The target is mycoredoxin from an unclassified member of the Caldilineaceae.

Target sequence: MSDQKDSQVVVYSTTWCPDCIMAKKVLDSMKVDYTDINIEQDPDAVETVLSINNGSRSVPTIVFADGSTLTEPSVVVLRNRIEELSLAG

Starting minibinder sequence: SELRERLIRFASRALDQFAEILEEIGEEEGLEMIKRLKKLVRSDLEGFIDALDEFAEKIKSADMDEVYKKIMLDMIEEIKEKAKDVLEEEQ

Structure prediction before any mutation:
């Protein structure tokens, strides 16, 4: 069992990543509860990102409680997924 | 410098995302400001910061979705902070 039960959304990110910052701002503005995991100092998180993205360290990688993921989504795509999953607060 | 190159890549990617939003809503003046910002970040970092402030005022007054407005304004502050760090390092 994942210890992510406190939030419905996990964001894998790095520093100096404008896409990551924008994704988190979308989540913040829609009042979505999420956990932010910076992968730069977390080898297990890197392994997770690589597994989701078929060997690519692509960030942001966003994991939803239903097991679905988004990798490097546009603001529009991310907003649509949040609405589809009824995550907005 | 390496920090300046990081900034240029960071800012250029963020500006591309701003342009996507502005294209969606048809904000032509904003798109022209993006073009200028992309040039300034490479040539005149102090002018770039001033132009970001002008762009922020445009965004504040624009008729756009409040979520987009918030996202863009917050990202502008992130870019400015990084740009100021580059200027301080290069002093």
């Amino acid at each position: 069992m994942s210890d992510q039960k406190d939030s419905q959304v996990v964001v894998y990110s790095t520093t100096w990543c404008p896409d990551c910052i924008m994704a988190k701002k979308v989540l913040d503005s829609m009042k979505v509860d999420y956990t932010d995991i910076n992968i730069e100092q977390d080898p297990d998180a890197v392994e997770t990102v690589l597994s989701i993205n078929n060997g690519s360290r692509s960030v942001p990688t966003i994991v939803f409680a239903d097991g679905s993921t988004l990798t490097e989504p546009s603001v529009v795509v991310l907003r649509n997924r949040i609405e589809e999953l009824s995550l907005a607060g | 410098s390496e920090l300046r190159e990081r900034l240029i890549r960071f800012a250029s990617r963020a500006l591309d995302q701003f342009a996507e939003i502005l294209e969606e809503i048809g904000e032509e003046e904003g798109l022209e400001m993006i073009k200028r910002l992309k040039k300034l970040v490479r040539s005149d970092l102090e002018g770039f910061i001033d132009a970001l402030d002008e762009f922020a005022e445009k965004i504040k007054s624009a008729d756009m979705d409040e979520v987009y407005k918030k996202i863009m304004l917050d990202m502008i502050e992130e870019i400015k902070e990084k740009a100021k760090d580059v200027l301080e390092e290069e002093q």

All structures and effects on binding are computed, not measured, and reflect how a structure prediction model judges the interface.

## Candidate 1

The binder changes are Phe10→Ile, Gln17→Trp and Tyr68→Val. Phe10 lies against target Trp16, Cys17, Pro18 and Ile21. Gln17 hydrogen-bonds to target Asp19 and touches Met22, while Tyr68 rests on target Val75.

The modelled interaction gets much weaker, so the starting sequence remains the working design. Ile10 reaches only Trp16 and Pro18, Trp17 gains Val75 but loses the hydrogen bond, and Val68 merely grazes target Arg79. Reduced nonpolar coverage and the missing bond to Asp19 are both plausible causes.

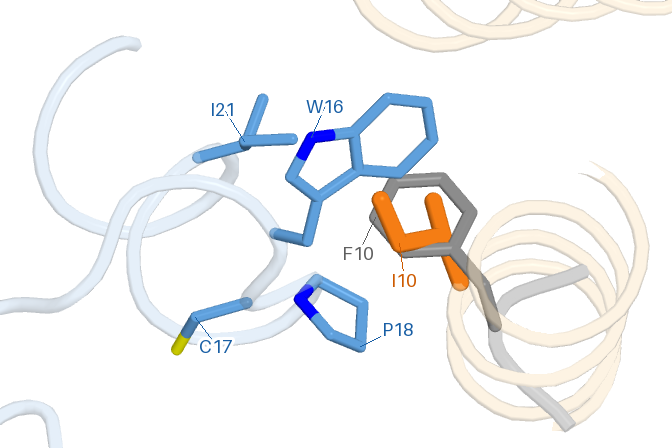
Phe10→Ile beside target Trp16, Cys17, Pro18 and Ile21, with the old side chain gray, the new one orange and target residues blue. The close-ups each come from a single predicted structure, whose polar contacts are dashed; the description keeps to bonds found in a majority of the models.

## Candidate 2

This candidate combines Arg6→Gln, Asp65→Asn and Glu78→Lys. Arg6 touches target Trp16, Asp65 forms a salt bridge from a loop to target Arg79, and Glu78 meets target Ile21.

The set is expected to hurt and is dropped. Gln6 and Lys78 keep their partners, but the salt bridge disappears, binder Leu3 leaves Trp16, and Phe10 leaves target Cys17. The cost could lie in the altered charges or the looser packing.

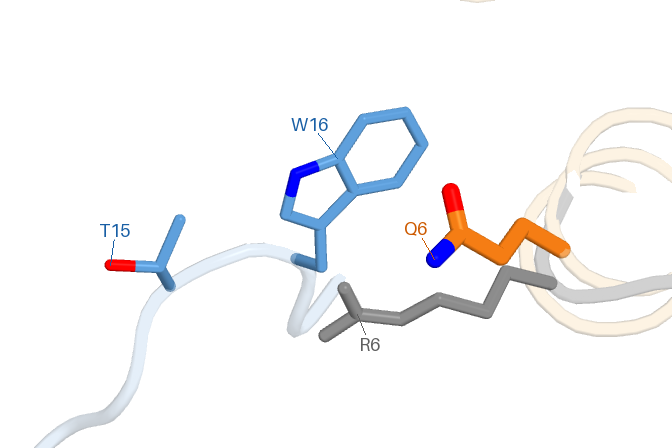
Arg6→Gln near target Thr15 and Trp16.

## Candidate 3

Leu3→Phe and Arg6→Lys replace two residues touching target Trp16, and Tyr68→Val replaces one touching target Val75.

Predicted binding is about the same, and the working design stays. Lys6 still reaches Trp16, Phe3 has no lasting contact, and Val68 only brushes the target. Leu3 and the Tyr68 ring therefore seem dispensable, which points to position 10 or 17 as the trouble in candidate 1.

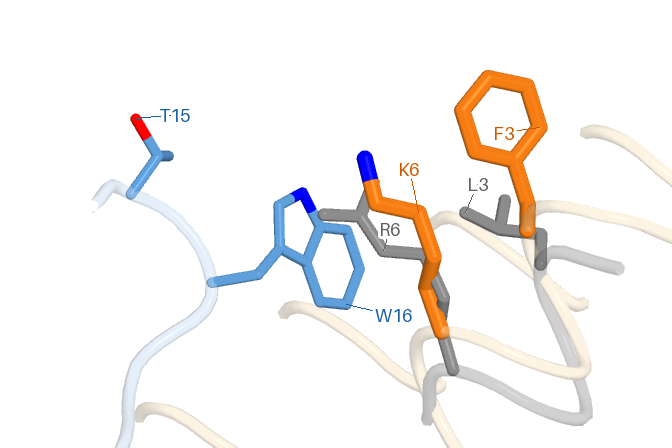
Arg6→Lys and Leu3→Phe with target Thr15 and Trp16.

## Candidate 4

Here the changes are Gln17→Arg, Asp65→Asn and Lys82→Arg. On the target, Gln17 contacts Asp19 and Met22, Asp65 pairs with Arg79, and Lys82 leans on Trp16.

The result is a better predicted binder and becomes the working design. Arg17 forms a salt bridge with Asp19 while keeping Met22, and Arg82 adds a hydrogen bond to the backbone of target Thr15. Asn65 gives up its salt bridge, as in candidate 2, so one or both arginines probably supply the gain.

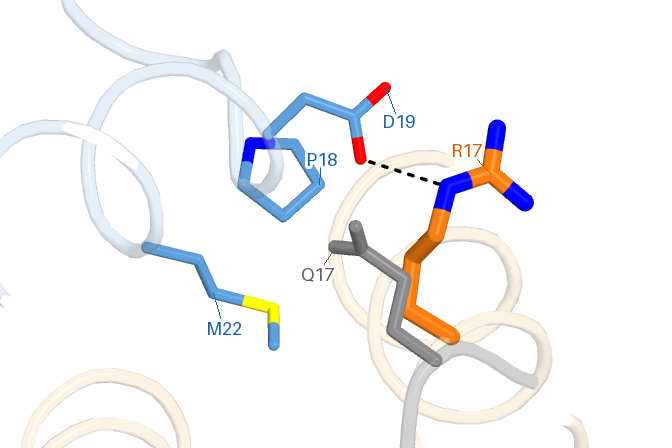
Gln17→Arg beside target Pro18, Asp19 and Met22.

## Candidate 5

Arg6→Lys and Leu7→Phe accompany Ile71→Val. Arg6 lies on target Trp16, which Leu7 only skims, and Ile71 in helix 4 sits against target Met22, Lys25 and Val26.

Together they are predicted to improve binding, and all are carried forward. The new residues have the same partners as the old. Elsewhere, binder Ile21, Glu24 and Asn65 pick up target Val75, Val76 and Arg79 respectively, while binder Ala14 eases off Pro18. The smaller valine may let the helices settle differently, though its effect is not isolated.

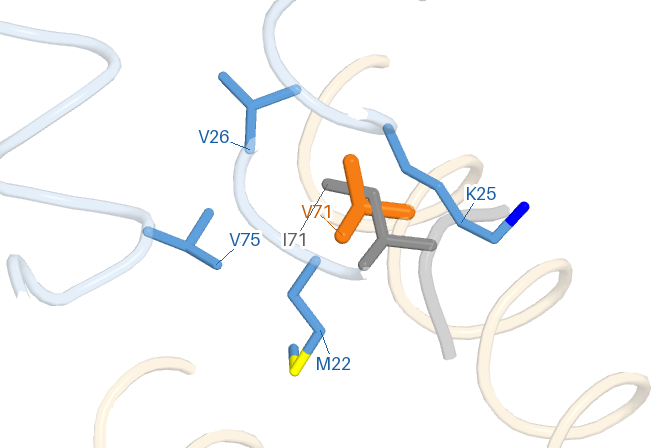
Ile71→Val among target Met22, Lys25, Val26 and Val75.

## Candidate 6

Helix 1 receives Arg13→Gln, Arg17→Phe and Glu20→Arg. Both original arginines form salt bridges with target Asp19, and Arg17 also hydrogen-bonds to the backbone of target Glu72. Glu20 hardly reaches target Ser74.

This is expected to be a much weaker binder. Gln13 keeps only target Pro18, Phe17 keeps only target Met22, and Arg20 just grazes Asp19. Depriving that carboxylate of both positive partners is the likeliest explanation.

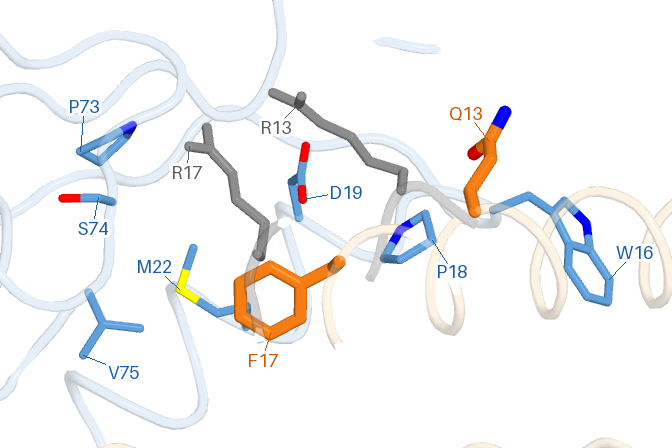
Arg17→Phe and Arg13→Gln with target residues including Pro18, Asp19 and Met22.

## Candidate 7

The changes are Arg13→Phe, Tyr68→Met and Met75→Glu. Arg13 contacts target Pro18 and Asp19, and Tyr68 now spans target Val75, Val76 and Arg79. Binder Met75 covers target Pro18, Ile21 and Met22.

Predicted binding falls sharply. Phe13 keeps its neighbours without the salt bridge, Met68 touches only Val75, and Glu75 loses Pro18. A carboxylate on this nonpolar patch probably pays heavily for shedding water, compounding the lost charge pair.

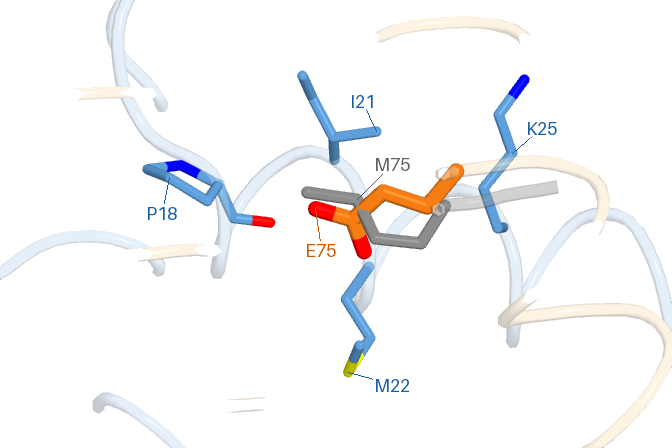
Met75→Glu against target Pro18, Ile21, Met22 and Lys25.

## Candidate 8

Arg13→Glu reverses a charge paired with target Asp19. With it come Ala14→Ile, at a residue skimming target Pro18 and Met22, and Tyr68→Gln, at one covering target Val75, Val76 and Arg79.

The combination is predicted to impair binding severely. Glu13 and Ile14 touch Pro18, but Gln68 has no stable partner, and binder Arg17 and Phe18 both lose Met22. Repulsion between Glu13 and Asp19 may displace helix 1, perhaps aided by crowding at position 14.

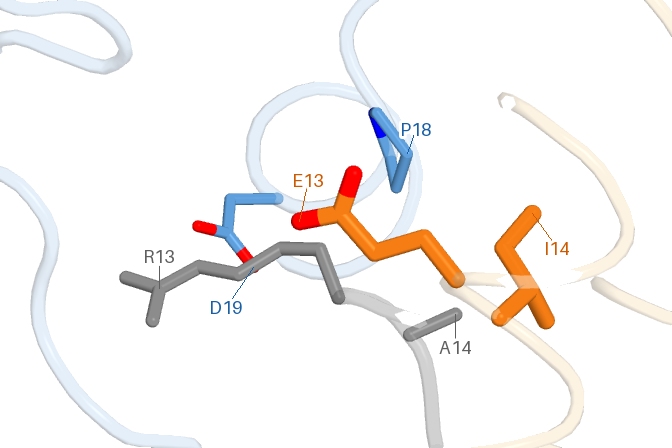
Arg13→Glu and Ala14→Ile facing target Pro18 and Asp19.

## Candidate 9

This candidate carries Lys6→Leu, Phe10→Trp and Val71→Ala. On the target, Lys6 touches Trp16, Phe10 spans Trp16 through Pro18 plus Ile21, and Val71 meets Met22, Lys25 and Val26.

It is a far poorer predicted binder. Leu6 and Trp10 retain those partners, but Ala71 loses Met22, as does binder Arg17. Alanine may underfill its site, while the larger indole may nudge helix 1 out of position.

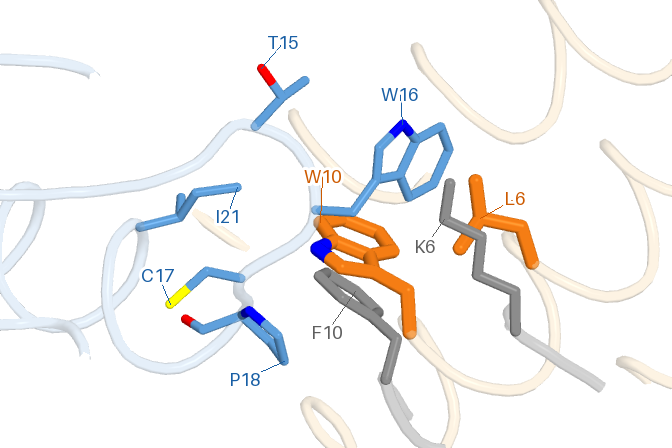
Phe10→Trp and Lys6→Leu near target Thr15, Trp16, Cys17, Pro18 and Ile21.

## Candidate 10

Phe18→Ile, Asn65→Ser and Val67→Tyr come together. Phe18 rests on target Met22, Asn65 on target Arg79, and Val67 on target Met30 and Arg79.

The modelled interaction becomes far weaker. Tyr67 keeps both partners, but Ile18 scarcely reaches Met22, Ser65 loses its contact, and binder Tyr68 comes off target Val76 and Arg79. Thinner packing around Met22 and Arg79 is a likely cause.

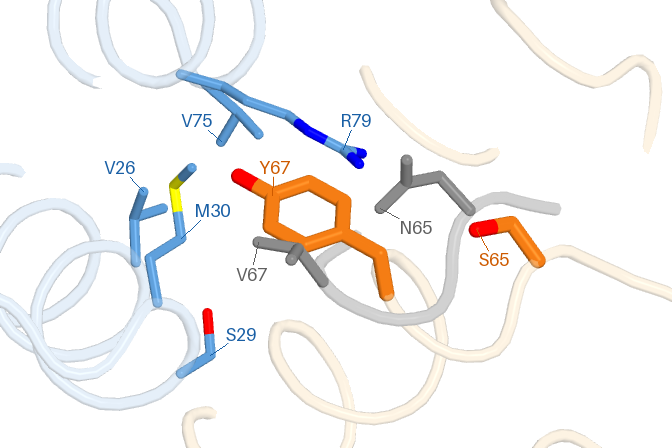
Val67→Tyr and Asn65→Ser with target Val26, Ser29, Met30, Val75 and Arg79.

## Candidate 11

The changes are Lys6→Arg, Phe10→Leu and Ala14→Gly. Lys6 and Phe10 share target Trp16, with Phe10 extending to Cys17, Pro18 and Ile21. Ala14 lightly touches target Pro18 and Met22.

They are expected to hurt considerably. Arg6 keeps Trp16, but Leu10 loses Cys17 and Ile21, just as isoleucine does. An aliphatic side chain seems unable to match the phenyl ring's reach, and glycine may also destabilize the helix.

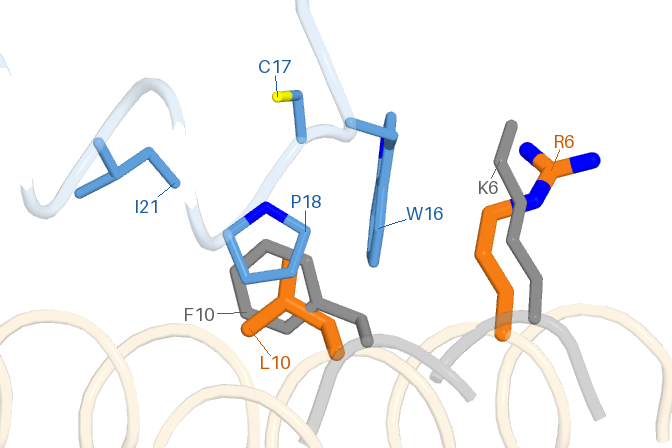
Phe10→Leu and Lys6→Arg beside target Trp16, Cys17, Pro18 and Ile21.

## Candidate 12

Helix 4 receives Val67→Pro, Val71→Ile and Asp74→Ala. Val67 contacts target Met30 and Arg79, Val71 contacts target Met22, Lys25 and Val26, and Asp74 also touches Lys25.

A much weaker binder is expected. Pro67 loses Met30, Ile71 keeps only Val26, and Ala74 meets Lys25 without a complementary charge. Isoleucine fits position 71 in the starting design, so its poor packing here may reflect proline shifting the helix.

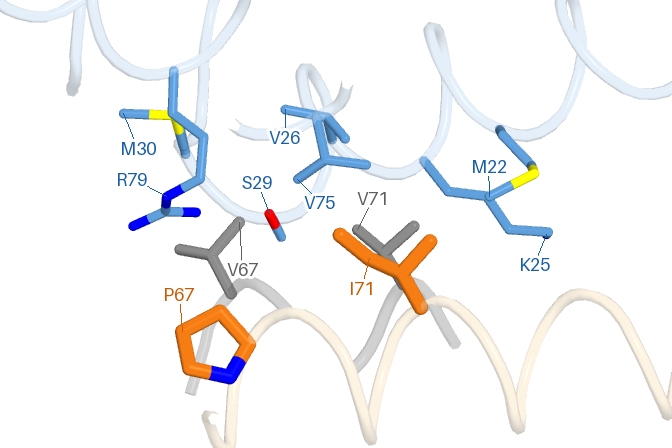
Val71→Ile and Val67→Pro with target residues including Met22, Lys25, Val26, Met30 and Arg79.

## Candidate 13

This set comprises Leu3→Met, Arg13→Met and Glu20→Arg. On the target, Leu3 touches Trp16, Arg13 lies on Pro18 and pairs with Asp19, and Glu20 grazes Ser74.

The candidate is a poorer predicted binder. Met3 keeps Trp16, Met13 keeps only Pro18, and Arg20 finds no steady partner. The lost salt bridge is again a suspect, although contacts with target Val75, Val76 and Arg79 also lapse, as in candidate 6.

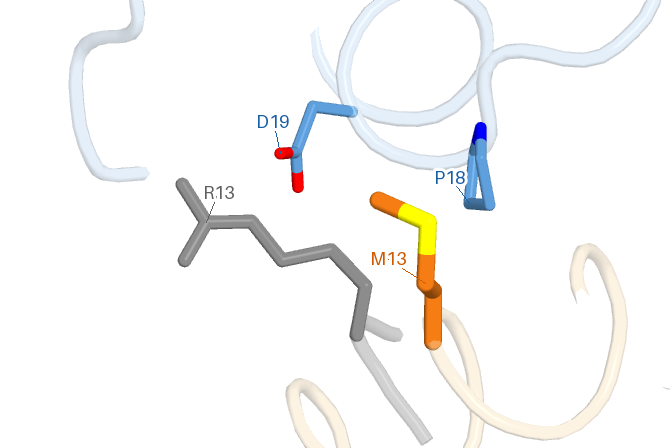
Arg13→Met next to target Pro18 and Asp19.

## Candidate 14

Asn65→His and Tyr68→Asp join Met75→Asp. Asn65 and Tyr68 both touch target Arg79, with Tyr68 also on Val75 and Val76. Binder Met75 lies over target Pro18, Ile21 and Met22.

The modelled interaction weakens greatly, even though His65 hydrogen-bonds to Arg79 and Asp68 forms a salt bridge with it. Asp75 touches target Met22 and Lys25 but abandons Pro18 and Ile21. As in candidate 7, an acid replacing the methionine is the probable liability.

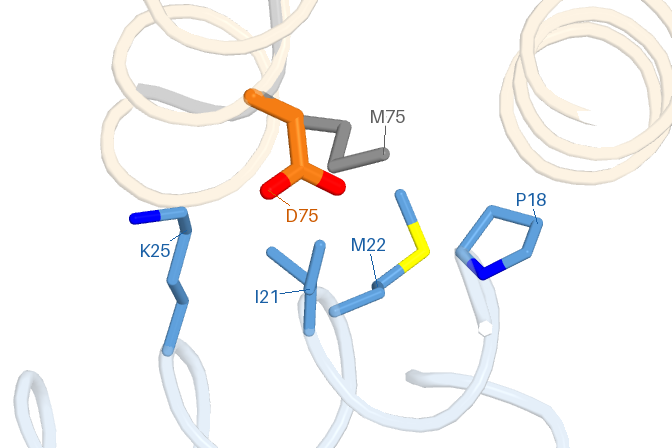
Met75→Asp against target Pro18, Ile21, Met22 and Lys25.

## Candidate 15

The changes are Glu2→Pro, Tyr68→Asp and Asp74→Glu. Glu2 has no regular target contact, Tyr68 covers target Val75, Val76 and Arg79, and Asp74 touches target Lys25.

The modelled interaction gets stronger, making this the working design. Asp68 keeps Val75 and forms a salt bridge with Arg79, Glu74 stays on Lys25, and binder Phe7 settles onto target Trp16. The new charge pair may help, while contacts explain no role for Pro2. Since Asp68 is tolerated here, Asp75 looks more responsible for the result of candidate 14.

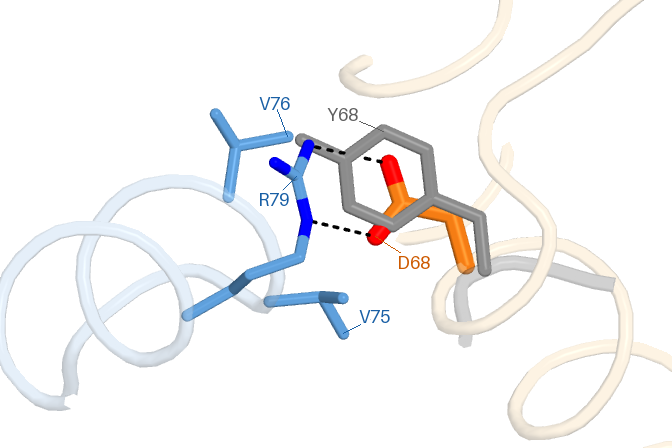
Tyr68→Asp beside target Val75, Val76 and Arg79.

## Candidate 16

Phe10→Trp is combined with Asp68→Met and Lys70→Gln. On the target, Phe10 covers Trp16, Cys17, Pro18 and Ile21, Asp68 touches Val75 and pairs with Arg79, and Lys70 brushes Ser29.

These changes are predicted to impair binding greatly and are not kept. Trp10 holds the same partners, Met68 adds target Val76, and Gln70 hydrogen-bonds to Ser29. However, Arg79 loses its salt bridge and its packing with binder Asn65 and Val67. That loss may be responsible, as may the bulk of tryptophan, shared with candidate 9.

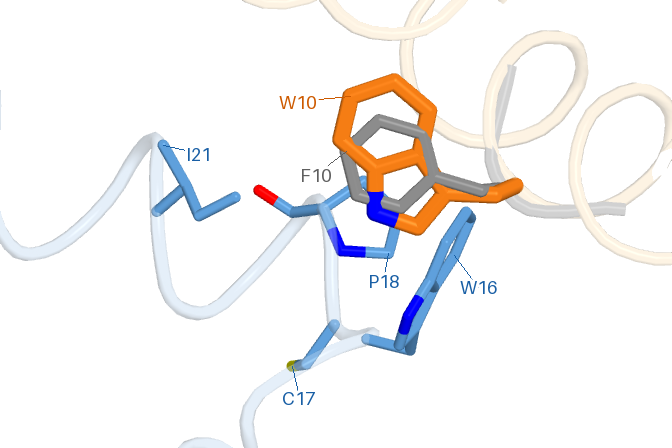
Phe10→Trp against target Trp16, Cys17, Pro18 and Ile21.

## The resulting design

Candidate 15 is the best overall and is expected to be a much stronger binder than the starting design. It carries Glu2→Pro, Arg6→Lys, Leu7→Phe, Gln17→Arg, Asp65→Asn, Tyr68→Asp, Ile71→Val, Asp74→Glu and Lys82→Arg.

Final sequence: SPLREKFIRFASRALDRFAEILEEIGEEEGLEMIKRLKKLVRSDLEGFIDALDEFAEKIKSADMNEVDKKVMLEMIEEIKERAKDVLEEEQ

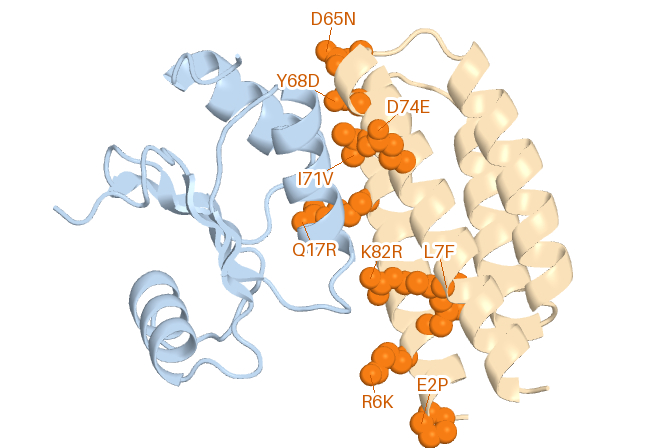
The whole final complex, with the target pale blue, the binder pale orange and side chains that differ from the start as orange spheres.

## What the target wants

Every candidate alters several residues, so individual preferences are inferences. On helix 1, the predictions favor phenylalanine at position 10, covering target Trp16, Cys17, Pro18 and Ile21, and arginines at 13 and 17, both paired with target Asp19. Binder Phe18 adds nonpolar cover for target Met22.

On helix 4, they favor methionine at 75 over target Pro18, Ile21 and Met22, and valine at 71 against target Met22, Lys25 and Val26. Arginine at 82 suits target Trp16 and the Thr15 backbone, while aspartate at 68, supported by Asn65 and Val67, complements target Arg79.

The predictions argue against acids at binder position 75, neutral or acidic residues at 13, aromatics at 17, and isoleucine, leucine or tryptophan at 10. Glycine at 14, proline at 67 and alanine at 71 also warrant caution. New polar contacts at the rim do not appear to compensate for disturbing the nonpolar centre or the arginines around target Asp19.